# Reading a nanobody interface on Mini-ribonuclease 3

The target is bacterial Mini-ribonuclease 3: MSSGENWKEWSNFGLAYLGDAIYELWCRQYALQRSQNASQVHQWVVELVRCQTQSKLASLWSGMLSEEELQVFQRGKNQKPQTRPKHATVEEYRMATGFECVIGYWHLEQRDRLNEMMHLPESRKLIEAHTAEI

The starting binder is a nanobody (VHH): EVQLVESGGGLVQPGRSLTLSCAASGFTFDLGAYGWYRQAPGKQRELVAAIGYNGTIYADSVKGRFTISRDNAKNSIYLQMNSLRPEDTALYYCARVNIRYLNEPSVWGQGTQVTVSS

The two are predicted to dock like this:
């Protein structure tokens, strides 16, 4: 049963929490379509879900988002983090959190939108670059 | 309500410089993309420059002479125009853009006139 009908009442943590899972699902499907080697699939997914990779995709997408999408993004970016990955800059973490919030929003309101954005040539090039050496 | 307000236009002699400003309000500014466009008499409006979060685009006719920039603290976009030529004479517009669809800006300012003449 979807909890998405009341997302406007959720905290921004809730959207990012959901978006994290939805994005990883996409990454797992992407990797499995290209390899059945469990180690390679795992390594690709780990690389794609890194805060730094999410931040690069977020930066790429930010100039392509509607005002509503940008408002969701900014709300996620403005969250006060309780913990931050030690390997990420503050800006990378904030961008990744905004990224996850928008993906959570898309899953609940615009189901096709993540796939549309991941299929852009710019997105595909970035994804392929992060999986080329693994 | 979203608004873009240009300023800084005027009459200037060839070879001189001018800075245009665009104040944005009502937008989620920091992550948005913006462009400067111009329309000369009898011509279609054309892209001059665009700026996103991490990059800039310039028309070939202005590359090396014009610089687009942004100041997120002031919600403002700028166009520095150096080595101005009579063919730069136009009404200059600030716009909110989608970087993939620069021919279809979502919001336009009212424009500011730049005239380059002796």
């Amino acid at each position: 049963m979807s909890s998405g009908e009341n997302w406007k009442e959720w905290s921004n943590f809730g959207l990012a929490y959901l978006g994290d899972a939805i994005y990883e699902l996409w990454c797992r499907q992407y990797a499995l379509q290209r390899s059945q080697n469990a180690s390679q699939v795992h390594q690709w997914v780990v690389e794609l879900v890194r805060c730094q990779t999410q931040s690069k995709l977020a930066s790429l997408w930010s100039g392509m988002l509607s005002e509503e999408e940008l408002q969701v993004f900014q709300r996620g970016k403005n969250q006060k983090p309780q913990t931050r990955p030690k390997h990420a800059t503050v800006e990378e973490y904030r961008m990744a959190t905004g990224f996850e919030c928008v993906i959570g929003y898309w899953h609940l309101e615009q189901r096709d939108r993540l796939n549309e954005m991941m299929h852009l040539p710019e997105s595909r090039k970035l994804i392929e670059a992060h999986t080329a050496e693994i | 309500e979203v608004q873009l307000v240009e300023s800084g236009g005027g009459l200037v002699q060839p070879g001189r410089s001018l800075t245009l400003s665009c104040a944005a309000s009502g937008f989620t500014f920091d992550l948005g993309a913006y462009g400067w466009y111009r329309q000369a008499p009898g011509k279609q409006r054309e892209l001059v420059a665009a700026i996103g979060y991490n990059g800039t685009i310039y028309a070939d006719s202005v590359k090396g002479r014009f610089t687009i920039s942004r100041d997120n603290a002031k919600n403002s976009i700028y166009l520095q125009m150096n080595s101005l030529r009579p063919e730069d004479t136009a009404l200059y517009y600030c716009a909110r853009v989608n970087i993939r669809y620069l021919n279809e800006p979502s919001v336009w300012g009212q424009g500011t006139q730049v005239t380059v003449s002796s």

The site spans helical and loop residues from S59 to N78 of the target, together with its M95 and L120. Numbering is sequential along each chain and follows no antibody scheme. All structures and outcomes here are computed, so rankings describe predicted interface quality, untested by experiment.

Each round makes one replacement in the template, the best nanobody so far.

## Across the three CDR loops

Round 1: what does Y to L at position 53, in CDR2, do?

Result: The design ranks worse. Neither it nor the starting nanobody docks convincingly, so contacts cannot explain the difference.

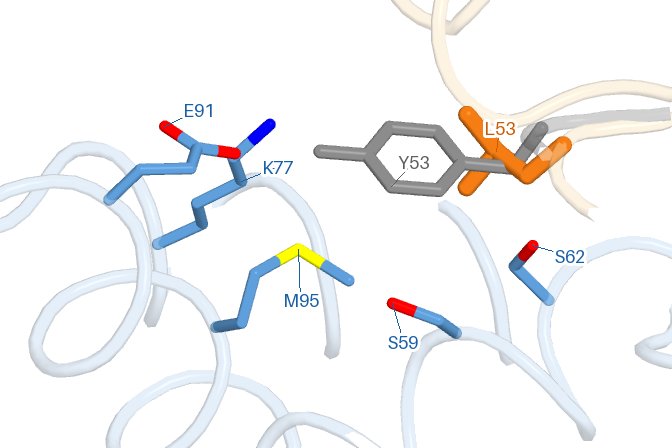
Y to L at position 53, with the old side chain gray, the new one orange, and target residues including S59, E91 and M95 blue. Dashes in these pictures mark polar contacts in a single prediction; the discussion ignores those that don't recur across predictions.

Round 2: how does G to I at position 26, in CDR1, fare?

Result: The predicted effect is negative. Isoleucine restricts a backbone that glycine leaves flexible, but with neither version reliably placed, the cause is unclear.

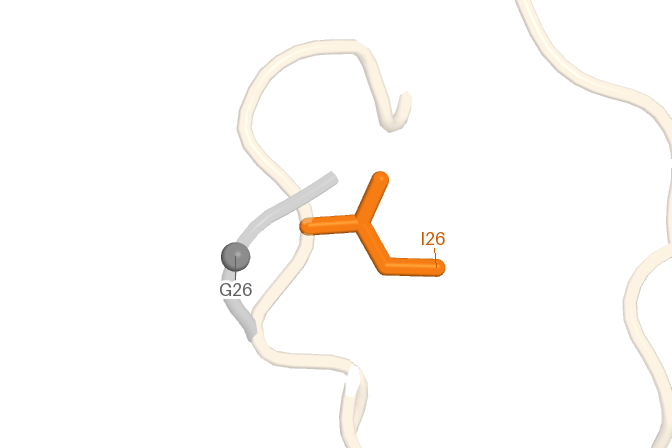
G to I at position 26, with the old binder laid onto the new pose.

Round 3: what about L to N at position 31, also in CDR1?

Result: It ranks worse. A hydrophobic side chain becomes polar, again with no trustworthy pose to interpret.

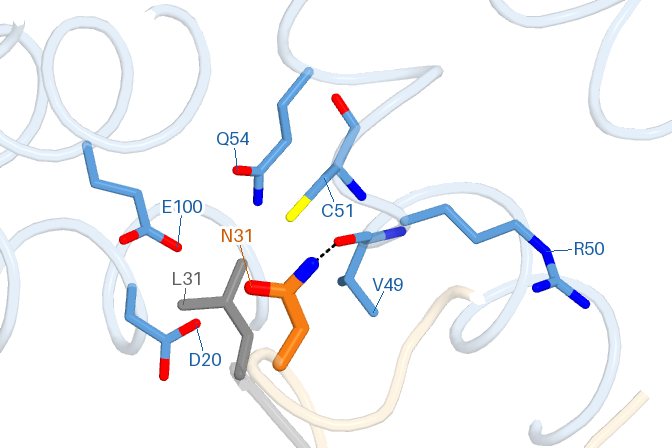
L to N at position 31 near target V49, R50 and C51, with the old binder laid onto the new pose.

Round 4: what follows from I to L at position 99, in CDR3?

Result: The modelled interface improves, and this becomes the template. The nanobody now takes a credible pose, in which its L99 rests against target G63 and the two share a backbone hydrogen bond. Leucine branches farther from the main chain than isoleucine, which may ease that close approach.

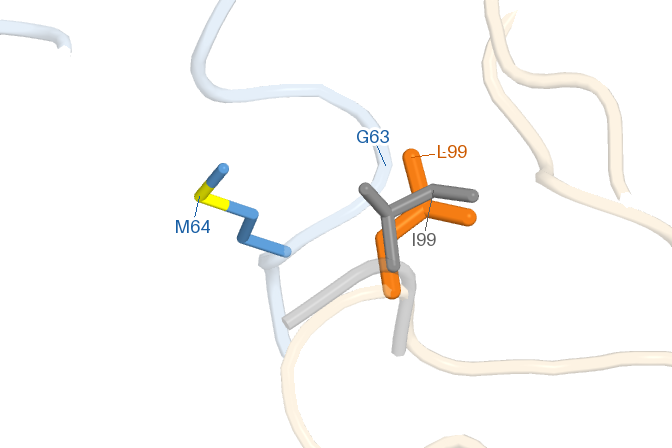
I to L at position 99, beside target G63 and M64.

Round 5: what does Y to L at position 53 do in this template?

Result: It ranks far better and is carried forward. Tyrosine lies against target S59 and M95 and hydrogen-bonds to E91, whereas leucine keeps only the S59 packing. The gains come in CDR1: binder F27 meets target Q74, binder T28 meets target Q71, and the backbone of binder L31 hydrogen-bonds to target S62. Removing the ring may let that loop settle. The contrast with round 1 shows how much a replacement depends on its background.

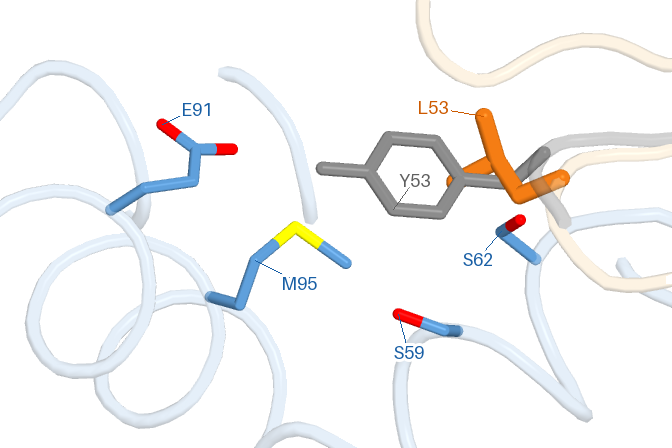
Y to L at position 53, with target S59, S62, E91 and M95.

## The target loop and its neighbouring helix

Round 6: what happens with N to R at position 98, in CDR3?

Result: The modelled interface deteriorates sharply. Asparagine hydrogen-bonds to the backbone of target M64 and L65 while nestling against M64. With arginine, no dependable pose remains, perhaps because it is too long for those bonds.

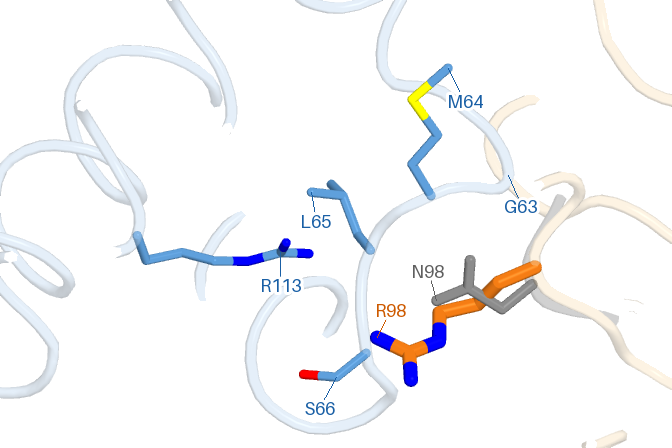
N to R at position 98, with target G63 to S66 and R113.

Round 7: and N to H at position 98?

Result: This ranks far worse, and the docking becomes uncertain. Histidine can form hydrogen bonds, but its ring probably cannot match the amide's geometry against the target backbone.

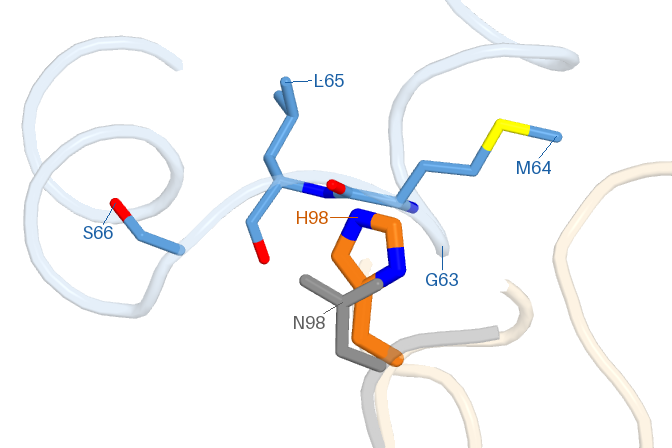
N to H at position 98, laid onto the earlier pose beside target G63 to S66.

Round 8: how does T to L at position 28, in CDR1, fare?

Result: The predicted effect is strongly negative. Threonine contacts target L70 and Q71, while leucine contacts L70 and Q74. A compact, polar residue may suit this helix surface better, though that modest shift hardly explains so large a drop.

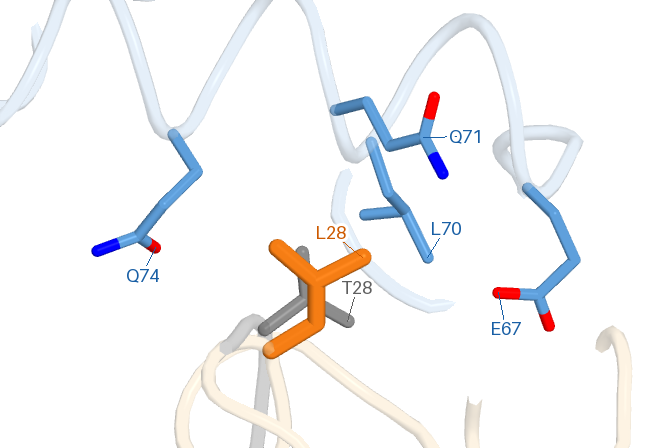
T to L at position 28, with target E67, L70, Q71 and Q74.

Round 9: what does G to S at position 52, in CDR2, bring?

Result: The design ranks better and becomes the template. Glycine has no consistent target contact, serine only grazes target G63, and binder A33 loses its packing there. These contacts do not explain the gain, although serine might steady CDR2.

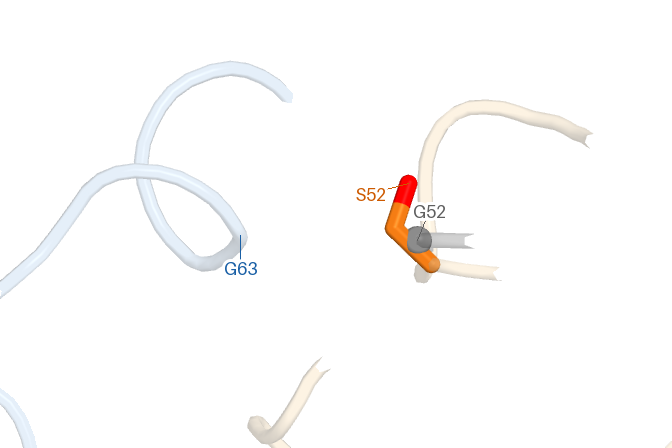
G to S at position 52, near target G63.

Round 10: what about L to N at position 99?

Result: The modelled interface deteriorates greatly. Leucine's packing and backbone bond with target G63 give way to an unresolved pose. Since isoleucine also lacks a clear pose in the starting design, both shape and hydrophobicity may matter here.

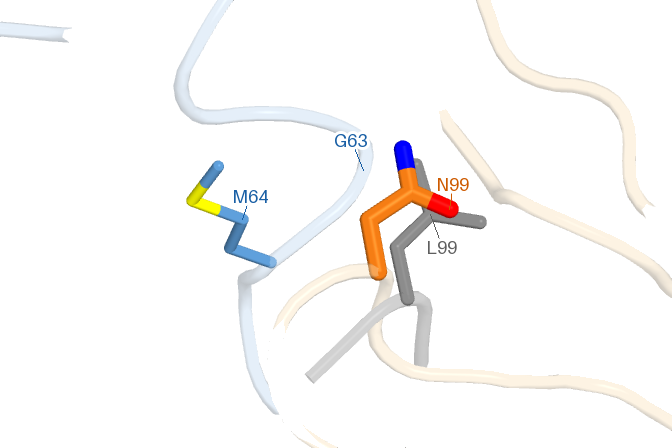
L to N at position 99, beside target G63 and M64.

## The surface around target M95

Round 11: what does L to Y at position 53 do, now that binder S52 is present?

Result: It ranks far worse. Leucine only brushes target S59, S62 and M95, while tyrosine presses on S59 and M95 and regains its bond to E91. Binder L31 picks up target K77, but binder F27 and T28 lose target R75 and Q71, respectively. As in round 5, the ring's local contacts seem to cost CDR1 its fit.

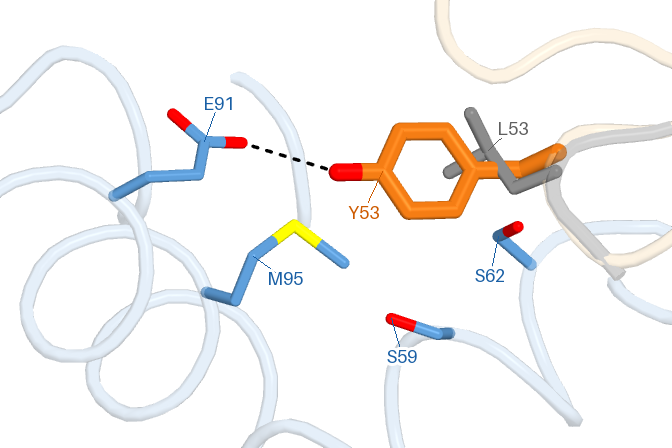
L to Y at position 53, with target S59, S62, E91 and M95.

Round 12: how does L to H at position 53 compare?

Result: The predicted effect is negative. Histidine skims target S59, S62 and M95 just as leucine does, so the contacts offer no explanation.

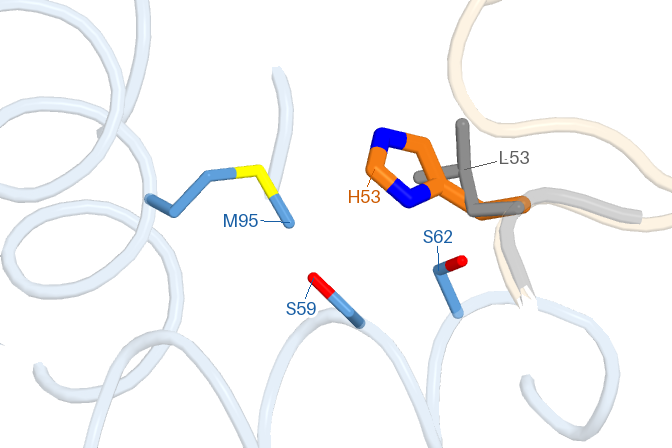
L to H at position 53, with target S59, S62 and M95.

Round 13: what does L to N at position 31 do in the current template?

Result: The design ranks far worse. Leucine sits against target F73, Q74 and M95, with its backbone bonded to target S62. Asparagine leaves no reliable pose, plausibly because an amide is a poor partner for phenylalanine and methionine.

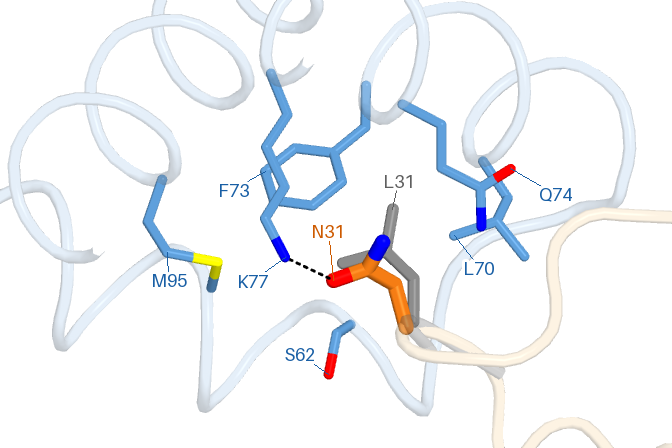
L to N at position 31, with target S62, F73, Q74 and M95.

Round 14: and L to E at position 31?

Result: The modelled interface deteriorates severely, and the placement is again uncertain. Glutamate would put a charge on the largely hydrophobic patch that leucine covers, which is probably costly.

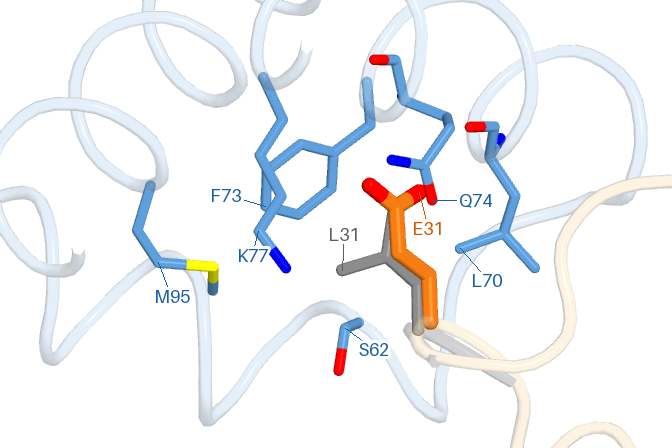
L to E at position 31, laid onto the earlier pose near target F73, Q74 and M95.

## Where CDR3 and CDR1 meet the target

Round 15: what comes of N to M at position 98?

Result: The predicted effect is strongly negative. Methionine lies against target L65 and S66 without asparagine's bonds to the backbone. In CDR1, binder L31 gains packing with target S62 and a backbone bond to G63, but binder F27, T28 and L31 lose target R75, Q71 and Q74, respectively. Binder D30 also nears the like-charged target E91. Asparagine's bonds may therefore help align the whole interface.

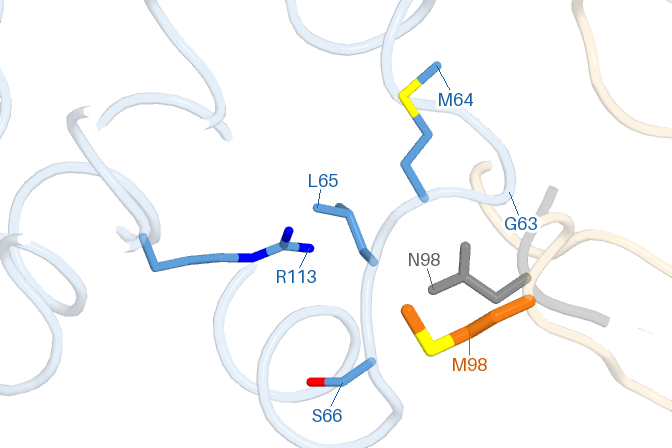
N to M at position 98, with target G63 to S66 and R113.

Round 16: how does L to H at position 31 fare?

Result: It ranks far worse, with no convincing docked arrangement. Like asparagine and glutamate, histidine is more polar than leucine, suggesting that target F73 and M95 favor a hydrophobic partner.

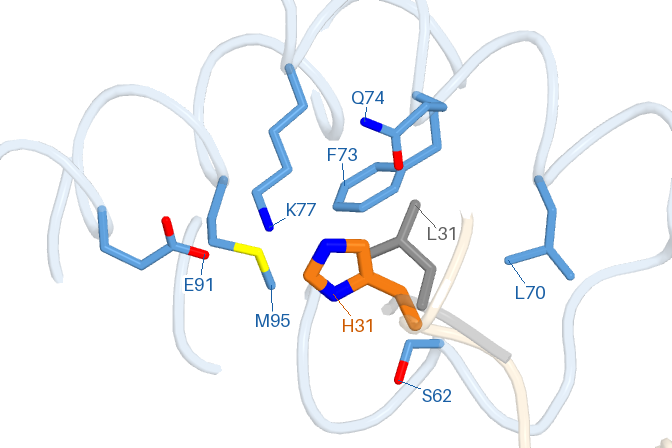
L to H at position 31, with target S62, F73, Q74 and M95.

Round 17: what does S to T at position 106, in CDR3, do?

Result: The ranking is essentially unchanged, and the template keeps serine. Both residues hydrogen-bond to target E67, so the extra methyl group appears to be tolerated.

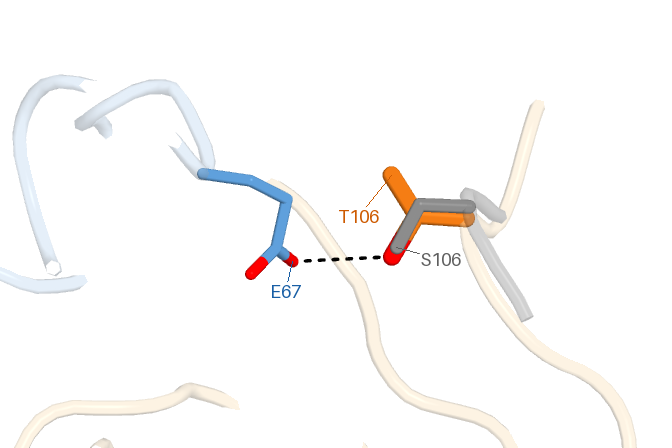
S to T at position 106, beside target E67.

## What this target wants

The best design combines I to L at position 99, Y to L at position 53 and G to S at position 52. It ranks far better than the start, and its interface is predicted with moderate confidence.

Its sequence is: EVQLVESGGGLVQPGRSLTLSCAASGFTFDLGAYGWYRQAPGKQRELVAAISLNGTIYADSVKGRFTISRDNAKNSIYLQMNSLRPEDTALYYCARVNLRYLNEPSVWGQGTQVTVSS

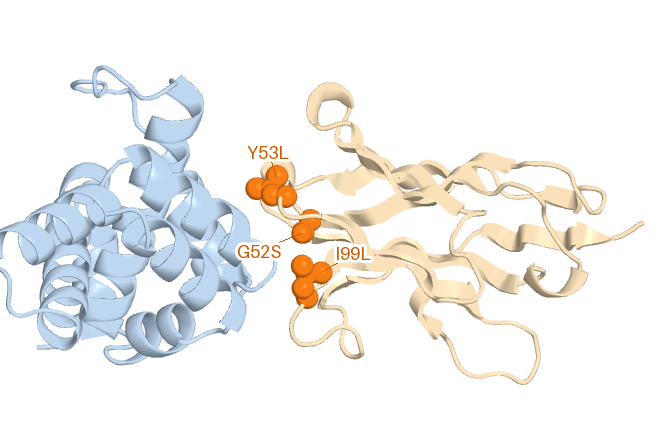
The final complex, with the target pale blue, the binder pale orange and the side chains that differ from the start as orange spheres.

The predictions favor a CDR3 that hydrogen-bonds to the target loop's backbone, with a short amide at binder N98 for target M64 and L65, and leucine at 99 for target G63. Alongside them, binder R100 rests on target M64 and binder R96 forms a salt bridge with target E67, though neither arginine is varied here. Serine or threonine serves at 106.

In CDR1, the models prefer hydrophobic L31 against target F73 and M95, and compact T28 against target L70, Q71 and Q74. Binder F27 adds contact with target Q74 and R75. In CDR2, they favor serine at 52 and, once L99 is present, leucine at 53, next to where binder N54 meets target L60.

The predictions argue against polar or charged residues at 31, larger side chains at 98, isoleucine or asparagine at 99, leucine at 28 and, in the docked design, tyrosine or histidine at 53. They favor a good fit across all three loops over extra contacts at any one residue.